# A minibinder against a DUF6285 protein, mutation by mutation

Our starting design was a 73-residue minibinder that laid a four-stranded sheet across the helices of a DUF6285 domain-containing protein from Pseudomonadota.

The target sequence: MINQPDGAALLDVARRTLMEQLLPVLPPDEAYAARMVARAMGIAARELQQGPAYHTDTASAIARFLQQAGLGDLPADERTLDRLIRERRLSEQDQPALAELLMALTRRKLALSNPRFPS

The starting binder: MRRERIRILLDDERLKVVLYEADDGTIYEFFFEARTGELIGAFRLSSSSPGEDLRDRPEVQKAFREFLREYLR

Predicted complex (target, then binder):
């Protein structure tokens, strides 16, 4: 099956063209701006490529945690976690599982924001 | 204690990950080097753009300094 260019792949092509063909011939001020554009393209490409999996995995992990905490009727999203934490509505027994969940979410966010361009 | 705003997610000799509830109620996720205190990544818990690293924003730098003051107390 032939892979279709998706938005992330198109952004990677554009980013590489900018970095490899345009950047070397730009004056310093324009070269700085071009690097910022390329960085933005890389971040957007990672979010397009990995964002759906991030949201699906995040919702599943939060749903399991909320079910275990007796809060399975609440929406399984980070906004719900944010509110529950700020309002101190989670019991001491739930704190170890909450910490593991939060660590996993934070690791995934860092992976999405990696400033290194795909090669 | 004021430490109730701090939740340690990872605490090893090279790297620390924390959740910090700032004075304005925003919950940040800070990823920083243990030896230097250098902020490596900063995110909001409930962000519409989860891959957006916020460490260079002035309000996030302020929140990180608040966190460090409480963390090192």
């Amino acid at each position: 099956m032939i892979n279709q260019p998706d938005g992330a792949a198109l952004l990677d092509v554009a980013r590489r063209t900018l970095m490899e063909q345009l950047l070397p011939v730009l004056p310093p001020d324009e070269a700085y701006a071009a690097r910022m554009v390329a960085r933005a393209m890389g971040i957007a490409a990672r979010e397009l490529q990995q964002g759906p999996a991030y949201h699906t995995d995040t919702a599943s992990a939060i749903a399991r945690f909320l079910q275990q905490a007796g809060l399975g009727d609440l929406p399984a999203d980070e906004r719900t976690l944010d509110r529950l934490i700020r309002e101190r509505r989670l019991s001491e027994q739930d704190q170890p599982a909450l910490a593991e969940l939060l660590m996993a979410l934070t690791r995934r966010k860092l992976a999405l924001s990696n400033p290194r361009f795909p090669s | 204690m004021r430490r109730e705003r701090i939740r340690i997610l990872l605490d090893d000799e090279r790297l620390k990950v924390v959740l910090y509830e700032a004075d304005d109620g925003t919950i940040y996720e800070f990823f920083f080097e243990a030896r230097t205190g250098e902020l490596i990544g900063a995110f909001r818990l409930s962000s519409s753009s989860p891959g957006e690293d916020l460490r260079d924003r002035p309000e996030v730098q302020k929140a990180f300094r608040e966190f460090l003051r409480e963390y090192l107390r």

The binder's Leu9, Leu10, Val17 and Leu19 covered a largely hydrophobic target patch around Leu102 and Met103. Its Glu21 and Glu29 formed salt bridges with target Arg88 and Lys109, while a loop after the fourth strand reached target Glu47 and Tyr54.

Every structure and outcome here was computed, and none was tested at the bench. A script chose the mutations, and each variant was built on and compared with the best design so far, the reference.

## 1. Leu10→Met

We began in the binder's first strand, where Leu10 rested against target Met103. The predicted verdict on Leu10→Met was neutral, and the reference stayed. Methionine kept the same contact, so a flexible hydrophobic side chain of similar size apparently served as well.

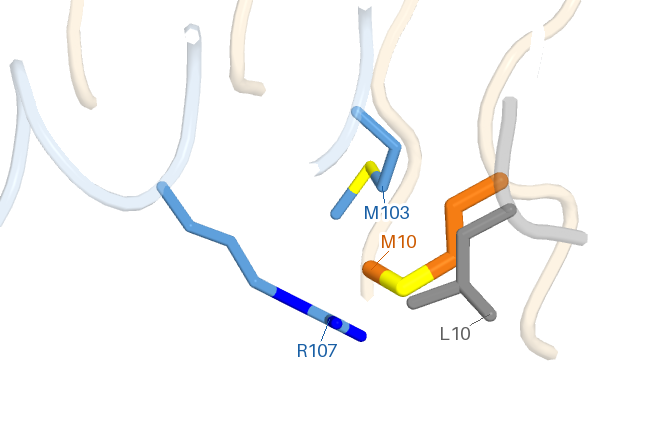
Leu10→Met beside target Met103 and Arg107, with the old side chain gray, the new one orange and target residues blue. Here and below, any dashes link polar atoms that lie close in one sampled model; a bond that most other predictions lack is treated as absent in the text.

## 2. Glu29→Tyr and Pro50→Ser

Binder Glu29 paired with target Lys109 and hydrogen-bonded to Thr106, though it lay near the like-charged Glu78. Binder Pro50 sat against target Tyr54, Lys109 and Leu112. With both mutations, predicted binding weakened sharply, and no reliable pose emerged. Losing the charge, crowding in a ring or loosening the loop could each have been responsible.

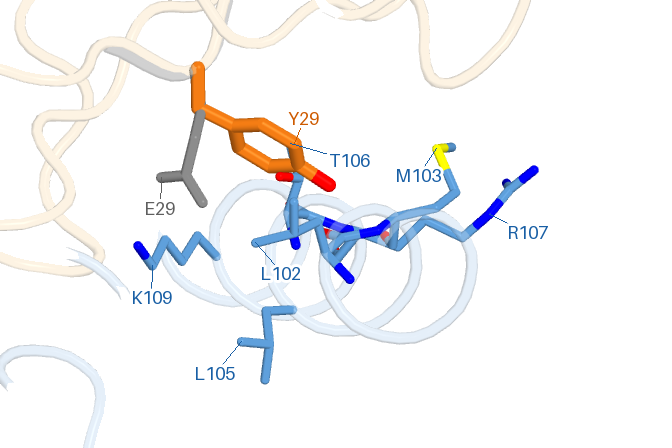
Glu29→Tyr, laid onto the earlier design's pose, near target Thr106 and Lys109.

## 3. Ser49→Lys

Ser49, in that same binder loop, hydrogen-bonded to target Glu47. For this binder, Ser49→Lys was predicted to hinder binding. You might have expected a salt bridge, but the variant could not be placed with confidence. Perhaps the long lysine did not fit where a short hydroxyl had.

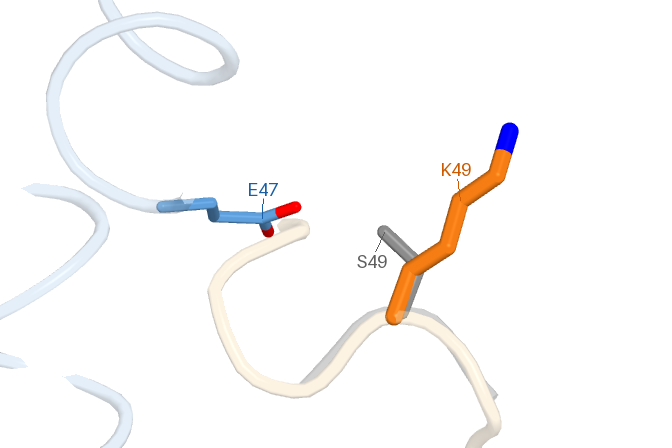
Ser49→Lys with target Glu47.

## 4. Leu15→Tyr

Leu15, in the binder's second strand, had no steady contact with the target. The computed verdict on Leu15→Tyr was a gain, and this variant became the reference. The tyrosine just grazed target Phe117, while binder Ser46 stopped packing against target Asp82. Reaching another aromatic ring may have helped, though so light a touch is thin evidence.

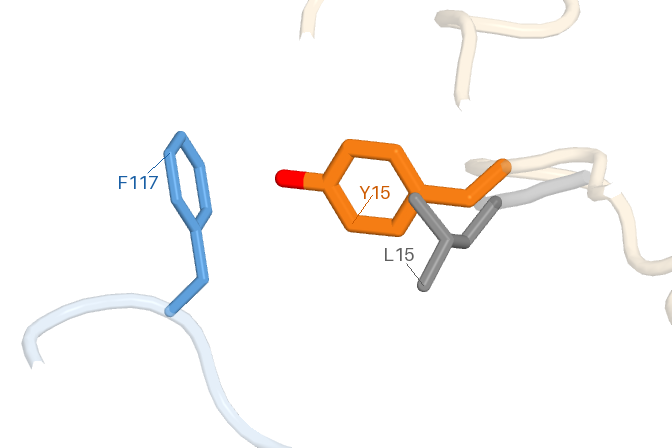
Leu15→Tyr with target Phe117.

## 5. Glu4→Asp, Ile8→Val and Ser46→Gly

On the binder, Glu4 only brushed target Arg88, Ile8 had no steady partner, and Ser46 touched target Glu78 and hydrogen-bonded to Asp82. With these mutations, modelled binding improved, and all three were carried forward.

Asp4 formed a salt bridge with Arg88, Val8 stayed out of contact, and the Gly46 backbone hydrogen-bonded to Glu78. Binder Leu45 also settled against Glu78, while losing its backbone bond to target Lys109. The new polar contacts plausibly helped, but no single mutation could take the credit.

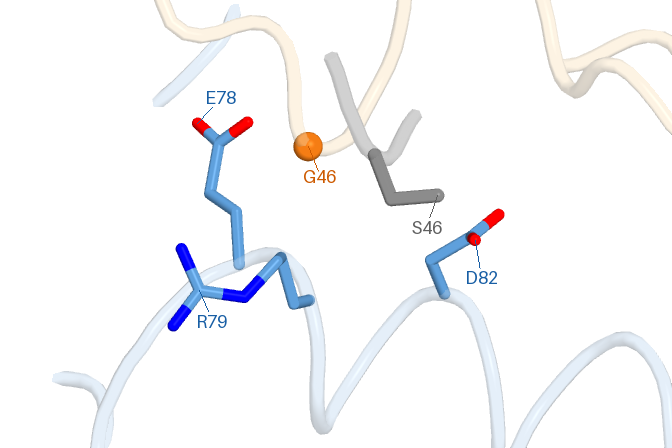
Ser46→Gly near target Glu78, Arg79 and Asp82.

## 6. Glu29→Gln

Binder Glu29, in the third strand, still bonded to target Thr106 and Lys109, with Glu78 nearby. Glu29→Gln was predicted to hinder binding, so the reference stood. Glutamine hydrogen-bonded to both partners and removed the like-charge pairing, but gave up the salt bridge. In this setting, that attraction seemed to outweigh the repulsion.

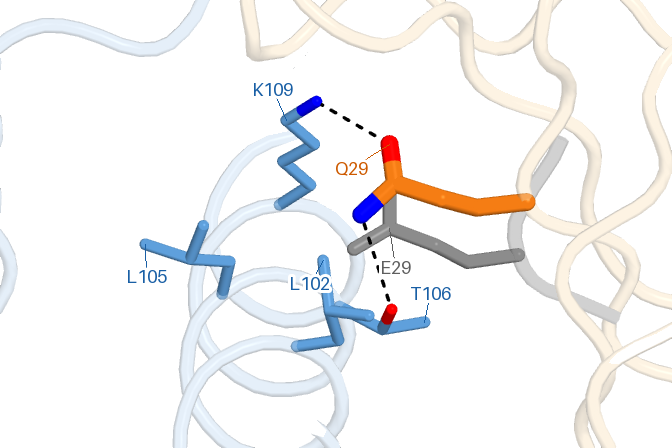
Glu29→Gln near target Thr106 and Lys109.

## 7. Thr26→Ser

Thr26, also in the binder's third strand, made no lasting target contact. The predicted verdict on Thr26→Ser was a gain, giving us a new reference. Serine made no steady contact either, although binder Glu21 now leaned on target Ile85. The contacts offered no clear explanation.

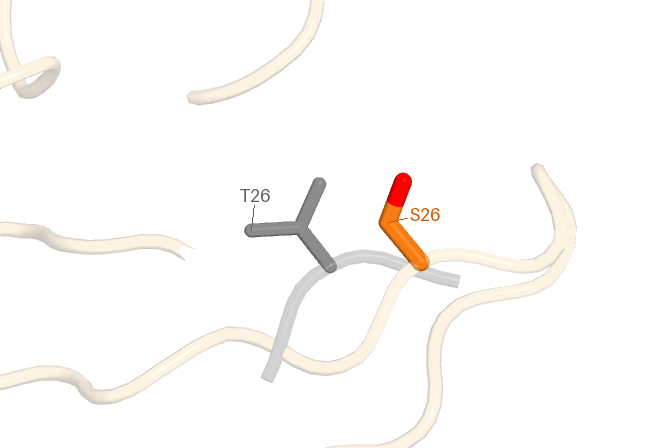
Thr26→Ser, with no target residue close enough to be drawn.

## 8. Ile27→Leu

Next door, binder Ile27 nestled against target Asp82, Ile85 and Arg86. With Ile27→Leu, predicted binding weakened greatly. Leucine reached the same residues, but binder Leu19 lost target Leu102, and binder Glu21 lost Ile85. Isoleucine branches close to the backbone and favors strands, so its shape may have kept the neighboring strand seated.

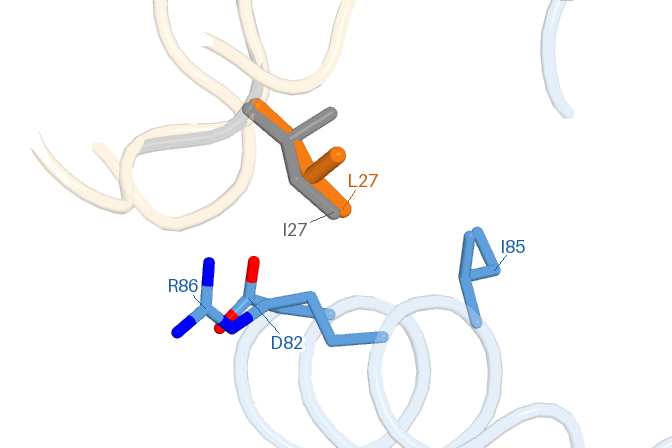
Ile27→Leu against target Asp82, Ile85 and Arg86.

## 9. Val17→Phe

Val17, in the binder's second strand, lay against target Met103 and Thr106. For this binder, Val17→Phe hindered modelled binding. The ring kept those partners, but elsewhere binder Glu21 left target Ile85, and binder Pro50 traded target Lys109 for Leu112. The extra bulk may have nudged the sheet.

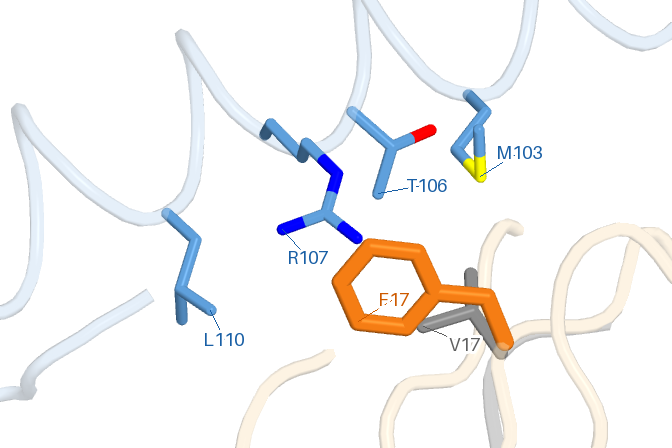
Val17→Phe near target Met103, Thr106, Arg107 and Leu110.

## 10. Val17→Phe and Glu29→Gln

This variant replaced binder Val17, on target Met103 and Thr106, together with Glu29, the partner of target Thr106 and Lys109. The computed verdict was a loss. Phe17 now also reached target Arg107 and Leu110, and Gln29 kept hydrogen bonds without the salt bridge. Broader contact evidently did not mean a better fit.

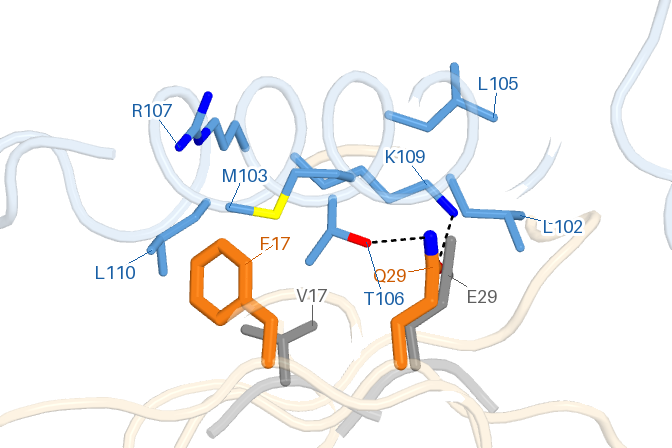
Glu29→Gln and Val17→Phe near target Met103, Thr106, Lys109 and Leu110.

## 11. Leu10→Tyr

We returned to binder Leu10 and its contact with target Met103. With Leu10→Tyr, predicted binding fell steeply. Tyrosine still touched Met103, and binder Gly25 even gained a backbone hydrogen bond to target Arg86, so the contacts did not explain the drop. Since methionine had been tolerated, the site may prefer a flexible nonpolar chain to a rigid ring.

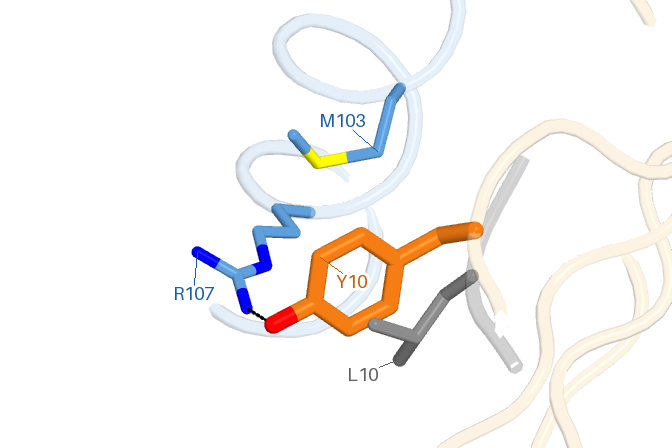
Leu10→Tyr beside target Met103 and Arg107.

## 12. Asp4→Glu, Leu10→Tyr and Val17→Phe

Binder Asp4 had its salt bridge to target Arg88, while Leu10 and Val17 shared target Met103, with Val17 also on Thr106. Together, the mutations were predicted to hinder binding severely. Glu4 made a backbone hydrogen bond to Arg88 in place of the bridge. Both rings touched Met103, and Phe17 extended to target Leu110. The drop was consistent with what each ring had done alone.

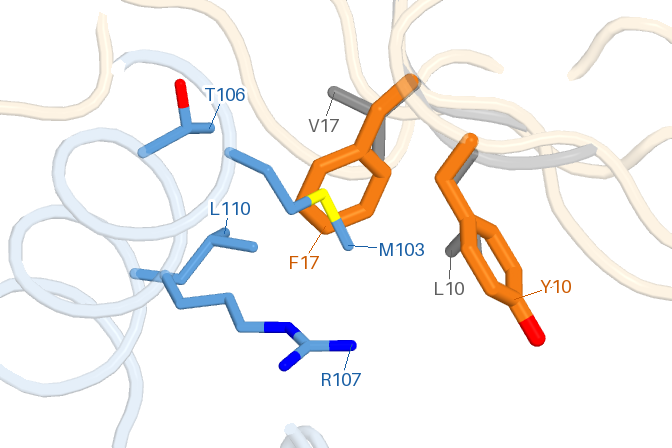
Val17→Phe and Leu10→Tyr near target Met103, Thr106, Arg107 and Leu110.

## 13. Glu21→Met and Pro50→Thr

Binder Glu21 paired with target Arg88 and touched Ile85, while binder Pro50 rested on target Tyr54 and Lys109. The predicted verdict was a heavy loss, with no dependable pose. The variant removed both a charge partner and the loop's rigid proline, and we could not separate their effects.

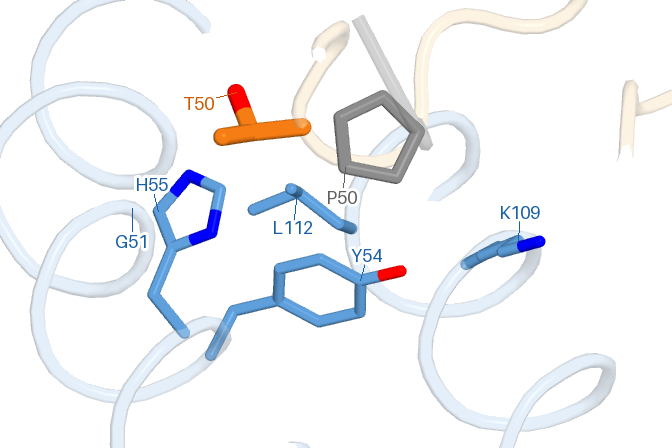
Pro50→Thr near target Tyr54, Lys109 and Leu112.

## 14. Glu29→Ser, Leu45→Tyr and Arg55→Tyr

On the binder, Glu29 held target Thr106 and Lys109, and Leu45, in the fourth strand, fitted against target Glu78, Leu81 and Asp82. The loop residue Arg55 had no steady partner. With these mutations, modelled binding weakened drastically, and the binder's placement became uncertain. Serine may have been too short, or Tyr45 too large, but neither was tested alone.

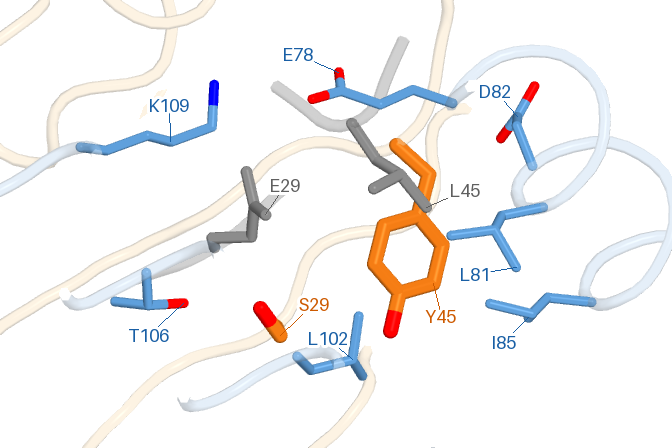
Leu45→Tyr and Glu29→Ser among target Glu78, Leu81, Asp82, Thr106 and Lys109.

## 15. Ile27→Leu and Arg55→Ser

Binder Ile27 lay on target Asp82, Ile85 and Arg86, and binder Arg55 was free of steady contacts. This pair was predicted to hinder binding. Leu27 kept the same partners, and Ser55 found none. Binder Leu19 and Glu21 again lost target Leu102 and Ile85. The drop was smaller than with Leu27 alone, for reasons the contacts left unclear.

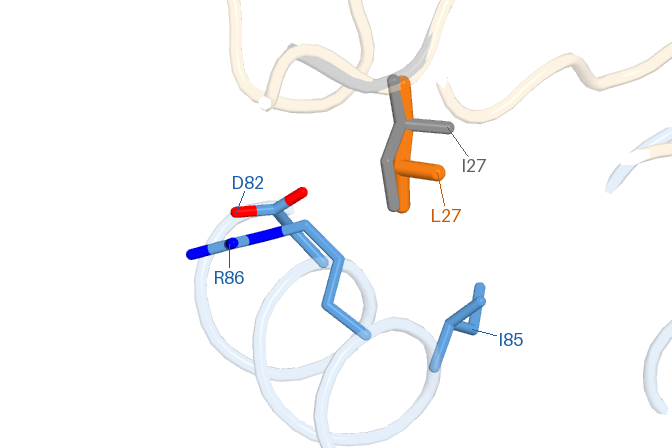
Ile27→Leu beside target Asp82, Ile85 and Arg86.

## 16. Leu10→Tyr and Ile27→Leu

Here the mutations replaced binder Leu10, on target Met103, and Ile27, on target Asp82, Ile85 and Arg86. The computed verdict was a large loss. Both new residues kept those partners, yet binder Leu19 and Glu21 slipped as before, and Asp4 lost its bridge to target Arg88. Each mutation had been costly alone, and neither appeared to compensate for the other.

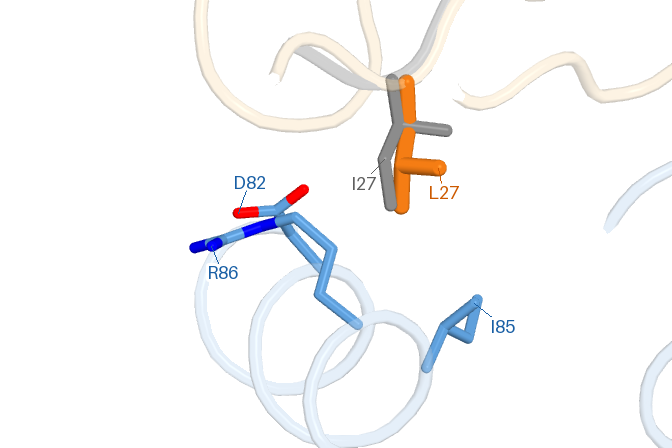
Ile27→Leu with target Asp82, Ile85 and Arg86.

## 17. Glu29→Gln and Gly51→Asn

Binder Glu29 bonded to target Thr106 and Lys109, while the binder's loop residue Gly51 only skimmed target Glu47, Lys109, Leu112 and Ser113. With both mutations, predicted binding improved, and the pair entered the reference.

Gln29 hydrogen-bonded to Thr106 and Lys109. Asn51 hydrogen-bonded to target Glu47 and Tyr54 and lay against Tyr54 and Leu112. Around it, binder Pro50 exchanged its packing for a backbone bond to Lys109, and binder Asp53 reached target Arg39.

An amide can both donate and accept hydrogen bonds, which suits this partly polar site. Since Gln29 alone had been a loss on an earlier reference, Asn51 was the likelier source of the gain, although it was never tested by itself.

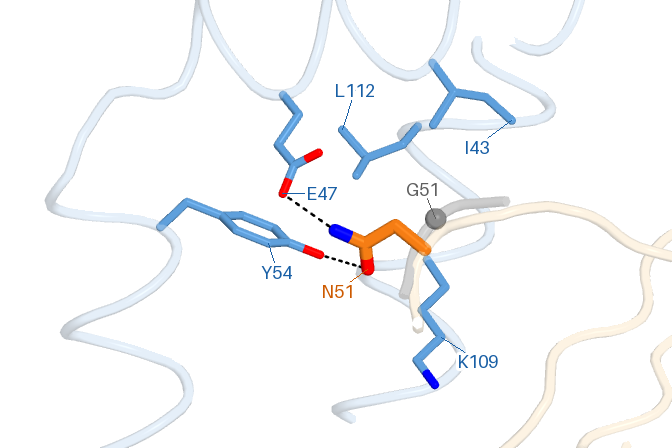
Gly51→Asn near target Glu47, Tyr54, Lys109 and Leu112.

## 18. Val17→Phe and Asp56→Tyr

Binder Val17 sat on target Met103 and Thr106. The binder's loop residue Asp56 formed a salt bridge with target Arg39, and both touched and made a backbone hydrogen bond to Tyr32. The pair was predicted to hinder binding, and the reference stayed.

Phe17 spread to target Arg107 and Leu110, while binder Leu10 lost Met103. Tyr56 lay against target Met36 and Arg39 without the polar bonds, and binder Asp53 and Arg55 lost their contacts with target Arg39 and Asn114, respectively. Both crowding and the missing charge may have contributed.

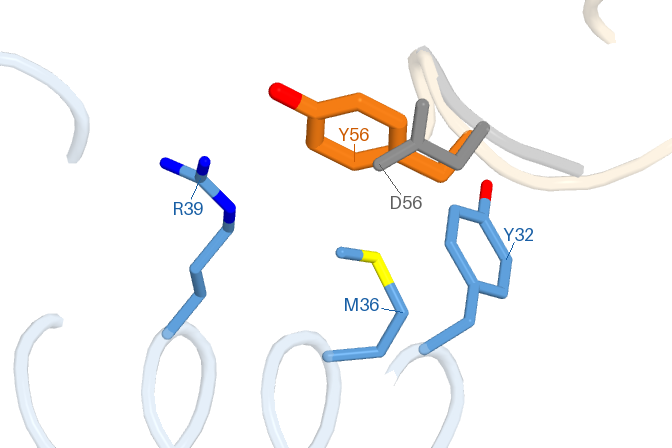
Asp56→Tyr near target Tyr32, Met36 and Arg39.

## What the target wants from a binder

The best design was variant 17, carrying Glu4→Asp, Ile8→Val, Leu15→Tyr, Thr26→Ser, Glu29→Gln, Ser46→Gly and Gly51→Asn. It was predicted to bind far better than the start, with a confidently modelled interface.

Its sequence: MRRDRIRVLLDDERYKVVLYEADDGSIYQFFFEARTGELIGAFRLGSSSPNEDLRDRPEVQKAFREFLREYLR

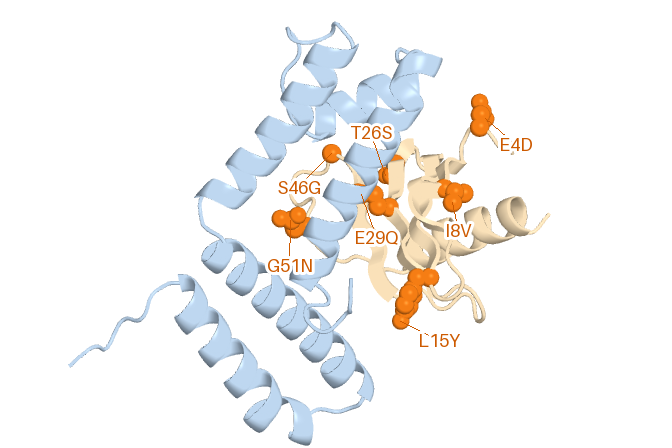
The whole final complex, with the target pale blue, the binder pale orange and side chains that differ from the start as orange spheres.

The predictions favored a sheet of modest-sized hydrophobic side chains over target Leu102 and Met103, supplied by binder Leu9, Val17, Leu19 and leucine or methionine at position 10. They favored isoleucine at 27, against target Ile85, with binder Leu45 on target Leu81. The binder's rings lay further along, with Tyr15 and Phe31 at target Phe117, and Phe31 and Phe43 at target Leu110.

Around that core, the favored design matched polar partners. Binder Glu21 and Asp56 paired with target Arg88 and Arg39, although the Asp4 bridge did not persist. Position 29 bonded to target Thr106 and Lys109, as glutamate or, alongside Asn51, as glutamine. In the loop, the Gly46 backbone met target Glu78, and Asn51 engaged target Glu47 and Tyr54.

The predictions argued against tyrosine at binder position 10, phenylalanine at 17, leucine at 27 and lysine at 49. Replacing Glu21, Leu45, Pro50 or Asp56 also fared poorly, but was only tried alongside other mutations. Overall, they favored keeping the sheet's hydrophobic fit and adding well-matched contacts at its edges.